Nanobody variants against a VOC family protein

The site on this VOC family protein from Alphaproteobacteria poses a mixed chemical problem. A helix and nearby strands present aromatic and aliphatic side chains alongside charged ones, so a binder has to cover greasy surface without leaving polar groups buried and unpaired. Every structure and outcome here comes from a structure prediction model, and nothing is measured at the bench.

Target sequence: MGEGTHVAFRVENRAMVHAFHAAGLRAGGKDNGAPGLRPRYGASYYAAFILDPDGINVEAVCYAMEEPSASVDGDAP

Starting nanobody: DVQLVESGGGLVQAGGSLRLSCAASGFGLSNAALYWGRQAPGKGREWVSFIITRIMATAYASSVKGRFTISRDNAKNTLYLQMNNLKPEDTALYYCAKNDSGSLSFGDVSWGQGTQVTVSS

Numbering runs sequentially along each chain, with no antibody scheme. At the start, the binder's W47, F50, I52, A57 and A59 cover the target helix at M16, A19, F20 and A23. Binder A33, I52 and S101 gather around target F9, and binder R54 forms a salt bridge with target D52. Each step edits the current lead, the best nanobody so far.

Step 1 changes I to T at position 52 and F to Y at position 106, and ranks lower than the start. In CDR2, I52 rests against target F9 and F20, while F106 in CDR3 has no stable partner. The variant gives no reliable pose, but a smaller, polar threonine plausibly suits those aromatic rings less well.

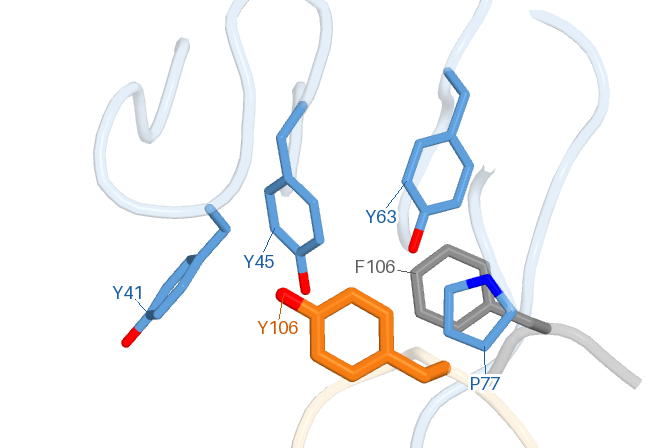
F to Y at position 106, with the old side chain gray, the new one orange, and target Y41, Y45, Y63 and P77 blue. Only one of the repeated predictions is pictured each time, with dashes for its possible hydrogen bonds; the text goes by what most predictions agree on, which may be fewer bonds.

Step 2, I to L at position 55 with N to Q at position 99, is predicted to be advantageous. Where I55 meets only target D52, leucine also reaches F20, I50 and V58. Glutamine keeps the hydrogen bond to the backbone of target R10 and adds packing against F9. Either gain could matter, and both edits enter the current lead.

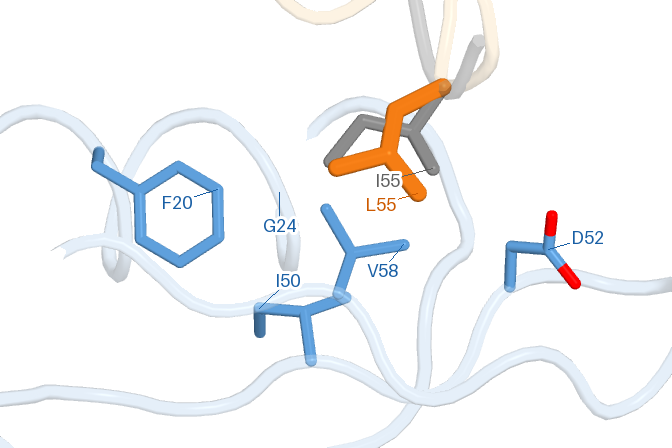
I to L at position 55, with target F20, I50, D52 and V58.

Step 3 pairs R to K at position 54 with G to L at position 102 and scores below the current lead. Lysine shifts the salt bridge from target D52 to target D54. The backbone hydrogen bond between binder G102 and target A8 disappears, and leucine only grazes target M1. Glycine may allow a close approach that a side chain obstructs.

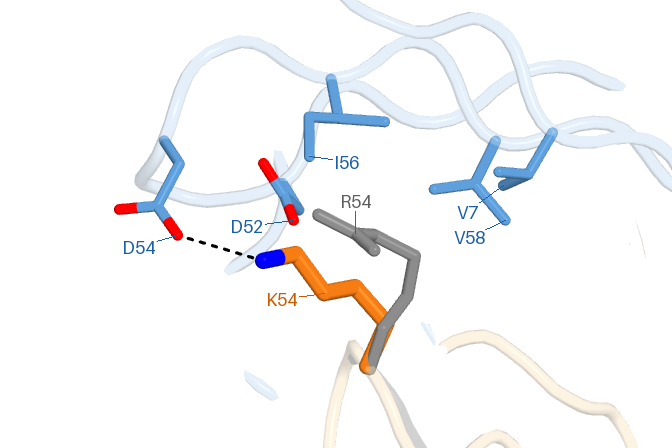
R to K at position 54, with target D52, D54, I56 and V58.

In step 4, A to S at position 57 and G to L at position 102 are predicted to be severely damaging. No dependable complex emerges. In the lead, A57 sits against target A23 and G102 bonds to target A8, so added polarity at one site or bulk at the other could be responsible.

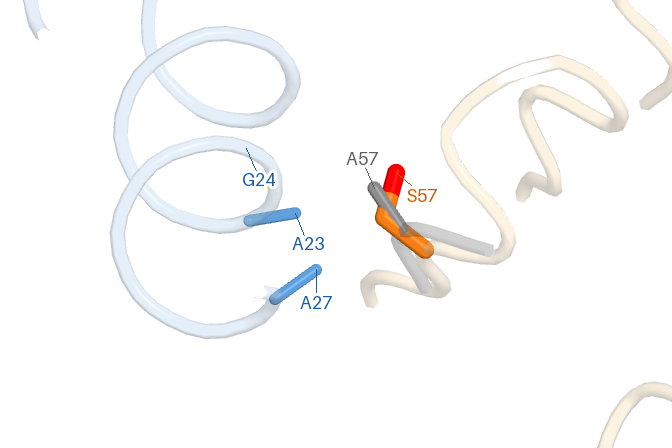
A to S at position 57, with target A23, G24 and A27.

Step 5 makes L to F at position 55 and L to D at position 104, and underperforms in silico. The ring trades target F20 and V58 for G24, A27 and P53, suggesting that it does not fit where leucine sits. Position 104 has no lasting contact either way. Elsewhere, binder Y35 gains a hydrogen bond to target E12, while binder S101 loses target V7.

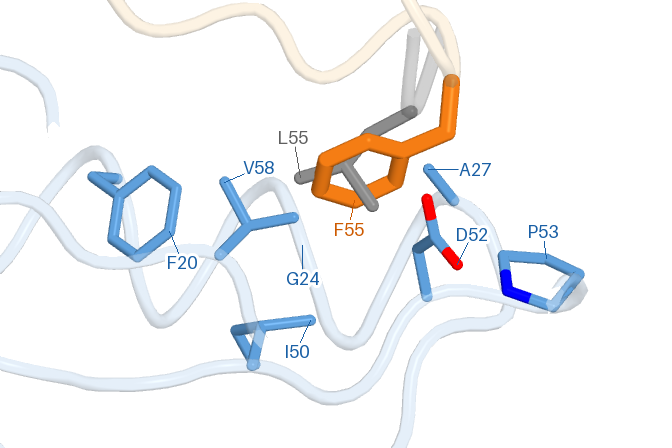
L to F at position 55, with target F20, G24, A27, P53 and V58.

Step 6, L to F at position 29 plus I to T at position 52, ranks far lower. Binder L29 has no consistent hold on the target, and the variant cannot be placed with confidence. Both designs carrying T52 share that problem, which points to lost packing on target F9 and F20 without isolating it.

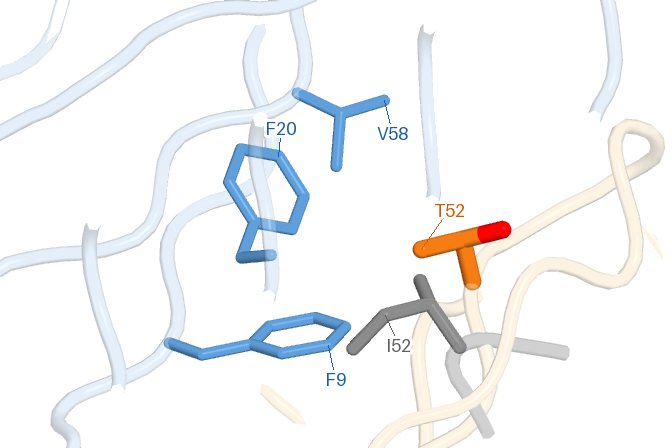
I to T at position 52, with target F9, F20 and V58.

Step 7 combines D to N at position 100 with F to Y at position 106 and is inferior by the score. Position 100 goes from brushing target F9 to brushing A8. In the current lead F106 lies against target R10, which tyrosine scarcely reaches, and binder S101 loses target V7. Looser CDR3 packing is a possible cause.

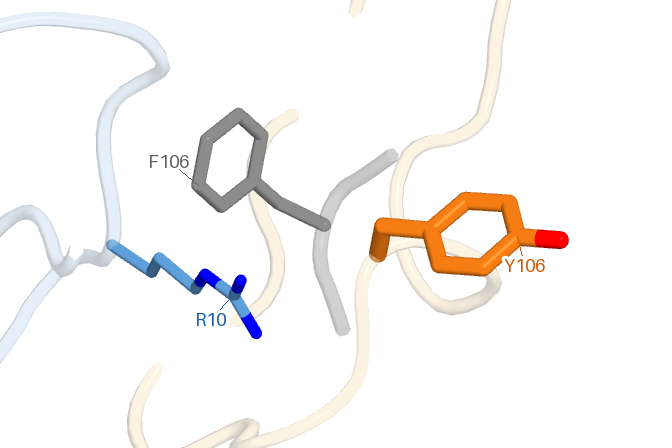
F to Y at position 106 beside target R10, with the old binder laid onto the new pose.

Step 8 is a single edit, A to I at position 57, and scores below the current lead. Isoleucine keeps target A23 and adds F20 and G24, but binder L55 loses target F20 and I50, and binder S101 loses target V7. The larger side chain appears to gain its contacts at the expense of others.

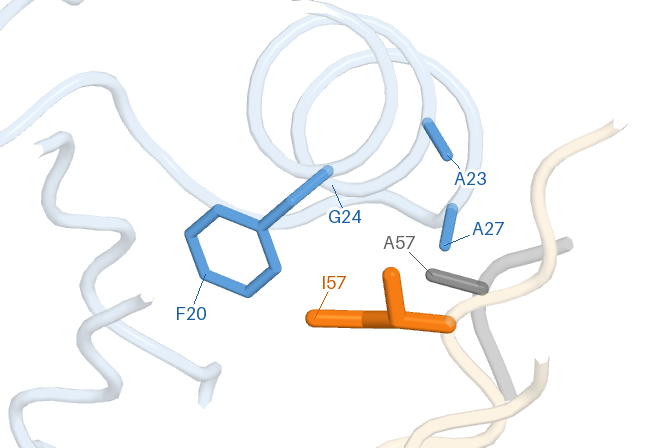
A to I at position 57, with target F20, A23, G24 and A27.

Step 9, S to A at position 101, outperforms the current lead in silico. Both residues lie against target V7 and F9, so no new partner explains the gain. Removing a hydroxyl from a nonpolar patch probably lowers the cost of shedding water. A101 is carried forward.

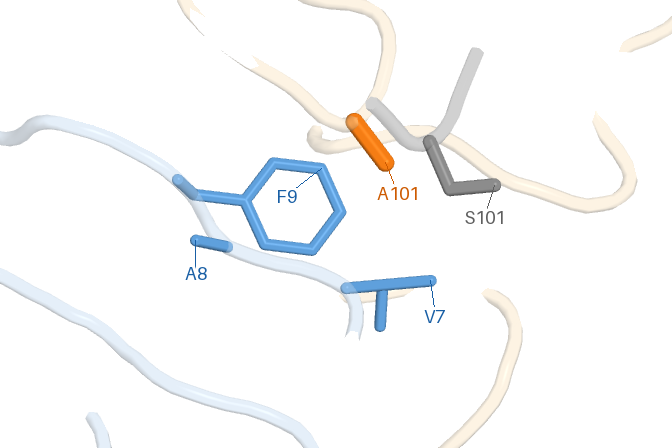
S to A at position 101, with target V7, A8 and F9.

With A to T at position 33 and F to Y at position 106, step 10 ranks lower. Threonine retains alanine's contact with target F9, tyrosine settles more closely on target R10 and E12, and binder L104 picks up target A8. These contacts do not explain the drop.

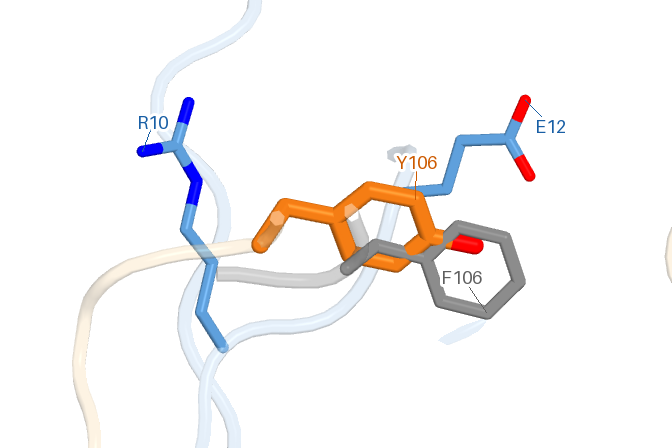
F to Y at position 106, with target R10 and E12.

Step 11 introduces R to Y at position 54 and L to D at position 104, and is far inferior by the score. Tyrosine lies against target V7, F9 and I56 but gives up the salt bridge to D52. Position 104 loses a faint touch on target R10, while binder F106 gains target F9. The new packing seems a poor exchange for the charge pair, though the added aspartate may also cost something.

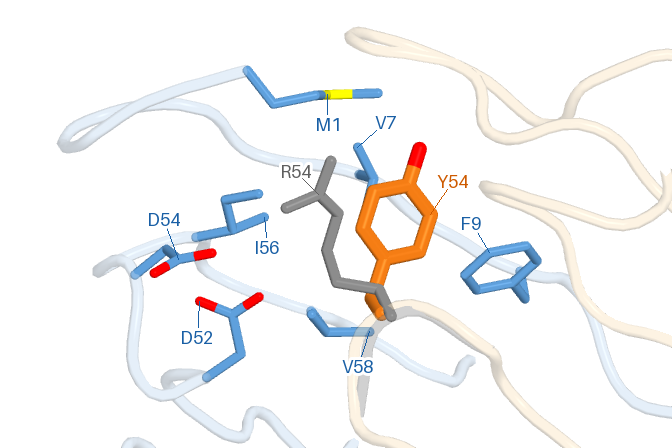
R to Y at position 54, with target V7, F9, D52 and I56.

Step 12, I to L at position 52 with L to T at position 55, underperforms badly in silico. There is no trustworthy pose to inspect. Both original residues contact target F20, so reshaping one while making the other smaller and polar may disrupt a shared hydrophobic cluster.

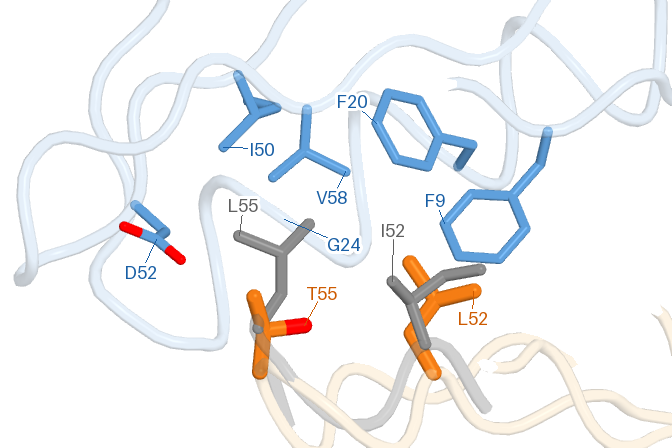
L to T at position 55 and I to L at position 52, with target F9, F20, I50 and V58.

In step 13, A to D at position 57 alone is predicted to be strongly damaging. Aspartate keeps target A23 and adds packing and a hydrogen bond at the backbone of G24, while binder R54 loses its packing on target D52. The bond probably cannot repay the cost of pressing a charge against this nonpolar stretch of helix.

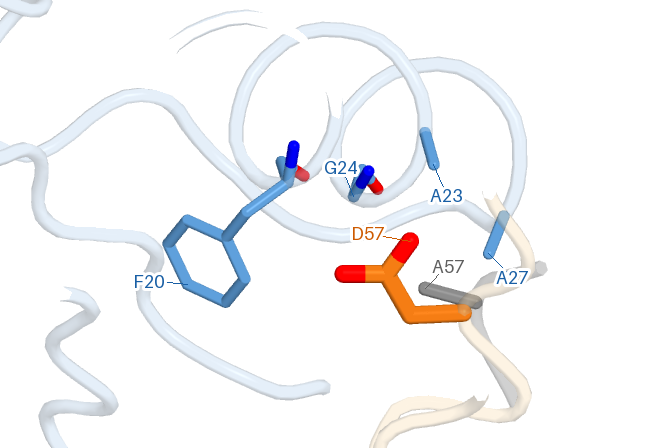
A to D at position 57, with target F20, A23, G24 and A27.

Step 14 changes L to I at position 55 and T to I at position 58, and the design ranks lower. Position 55 keeps the same partners, and position 58 still bonds to target R26 through its own backbone. The contacts leave this result unexplained.

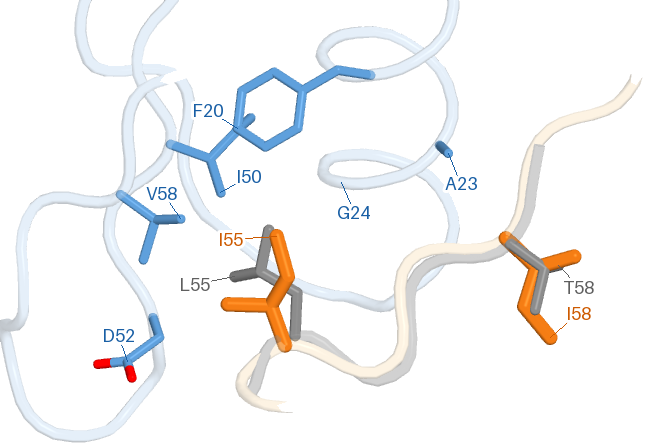
L to I at position 55 and T to I at position 58, with target F20, A23, I50, D52 and V58.

Step 15, A to M at position 33 with T to I at position 58, scores far above the current lead. Methionine keeps target F9 and extends to V11, and binder F106 gains target F9. The backbone bond from position 58 to target R26 is unchanged. Methionine's flexible, nonpolar reach is a plausible explanation, but neither edit is tested alone. Both are carried forward.

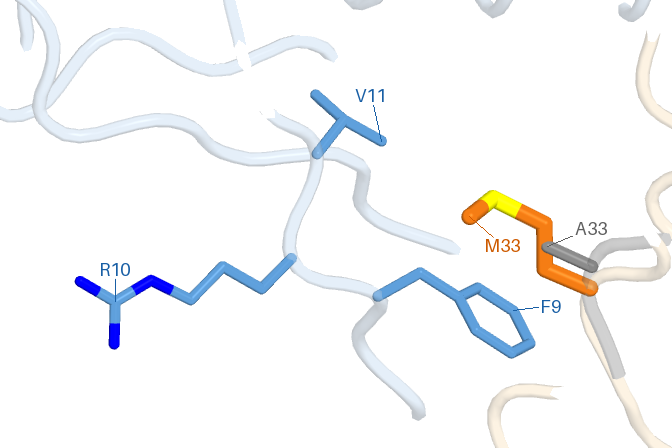
A to M at position 33, with target F9, R10 and V11.

Step 16 makes L to T at position 55 and A to T at position 59, and ranks far lower. T55 holds target D52 and V58 but lets go of F20 and I50, while position 59 stays on target A19. Lost hydrophobic cover is the likeliest cause, although threonine at 59 may contribute.

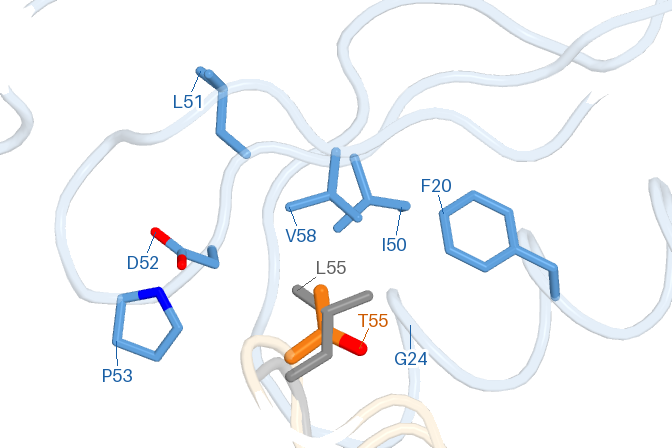
L to T at position 55, with target F20, I50, D52 and V58.

In step 17, A to F at position 101 and L to S at position 104 score far below the current lead. Phenylalanine meets target V7 and F9 as alanine does, and serine drops a glancing contact with target E3. Binder R45 loses its salt bridge to target E12, and binder R54 leaves target V58, suggesting that the bulky ring shifts the interface.

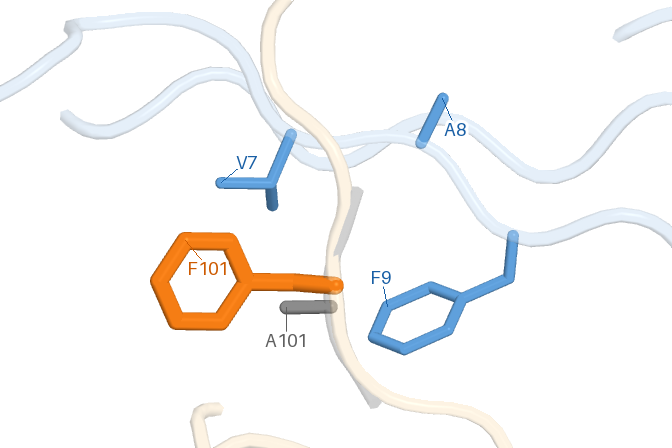
A to F at position 101, with target V7, A8 and F9.

The best design overall comes from step 15. It carries M33, L55, I58, Q99 and A101, ranks far higher than the start, and has a confidently predicted interface.

Final nanobody: DVQLVESGGGLVQAGGSLRLSCAASGFGLSNAMLYWGRQAPGKGREWVSFIITRLMAIAYASSVKGRFTISRDNAKNTLYLQMNNLKPEDTALYYCAKQDAGSLSFGDVSWGQGTQVTVSS

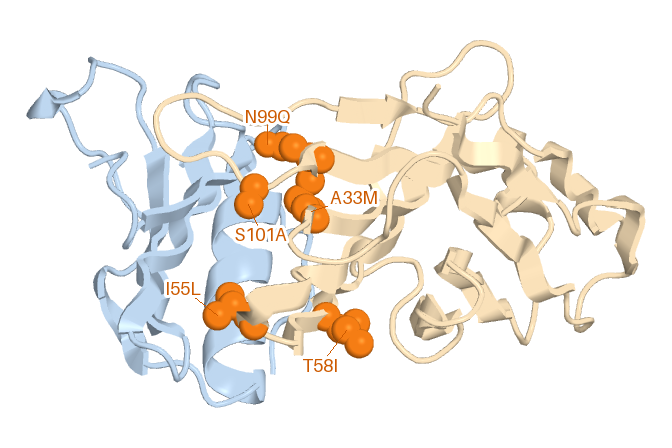
The whole final complex, with the target pale blue, the binder pale orange, and side chains that differ from the start as orange spheres.

The predictions favor a binder that covers target F9 and F20 with well-fitted nonpolar side chains: long, flexible methionine at 33, isoleucine at 52 and leucine at 55. Binder Y35, W47 and F50 add aromatic packing around target M16, though none is varied here. Alanine is preferred at binder positions 57 and 101, where space appears tight. The favored designs also keep their polar links, from binder R54 to target D52, from binder Q99 and G102 to the backbone of target R10 and A8, and from the binder backbone at 58 to target R26.

The clearest things to avoid are bulk or negative charge at binder position 57 and a hydroxyl at 101. With less certainty, because the edits come in pairs, the predictions also disfavor threonine at 52 or 55, a ring at 55 or 101, tyrosine at 106, and replacing R54 or G102.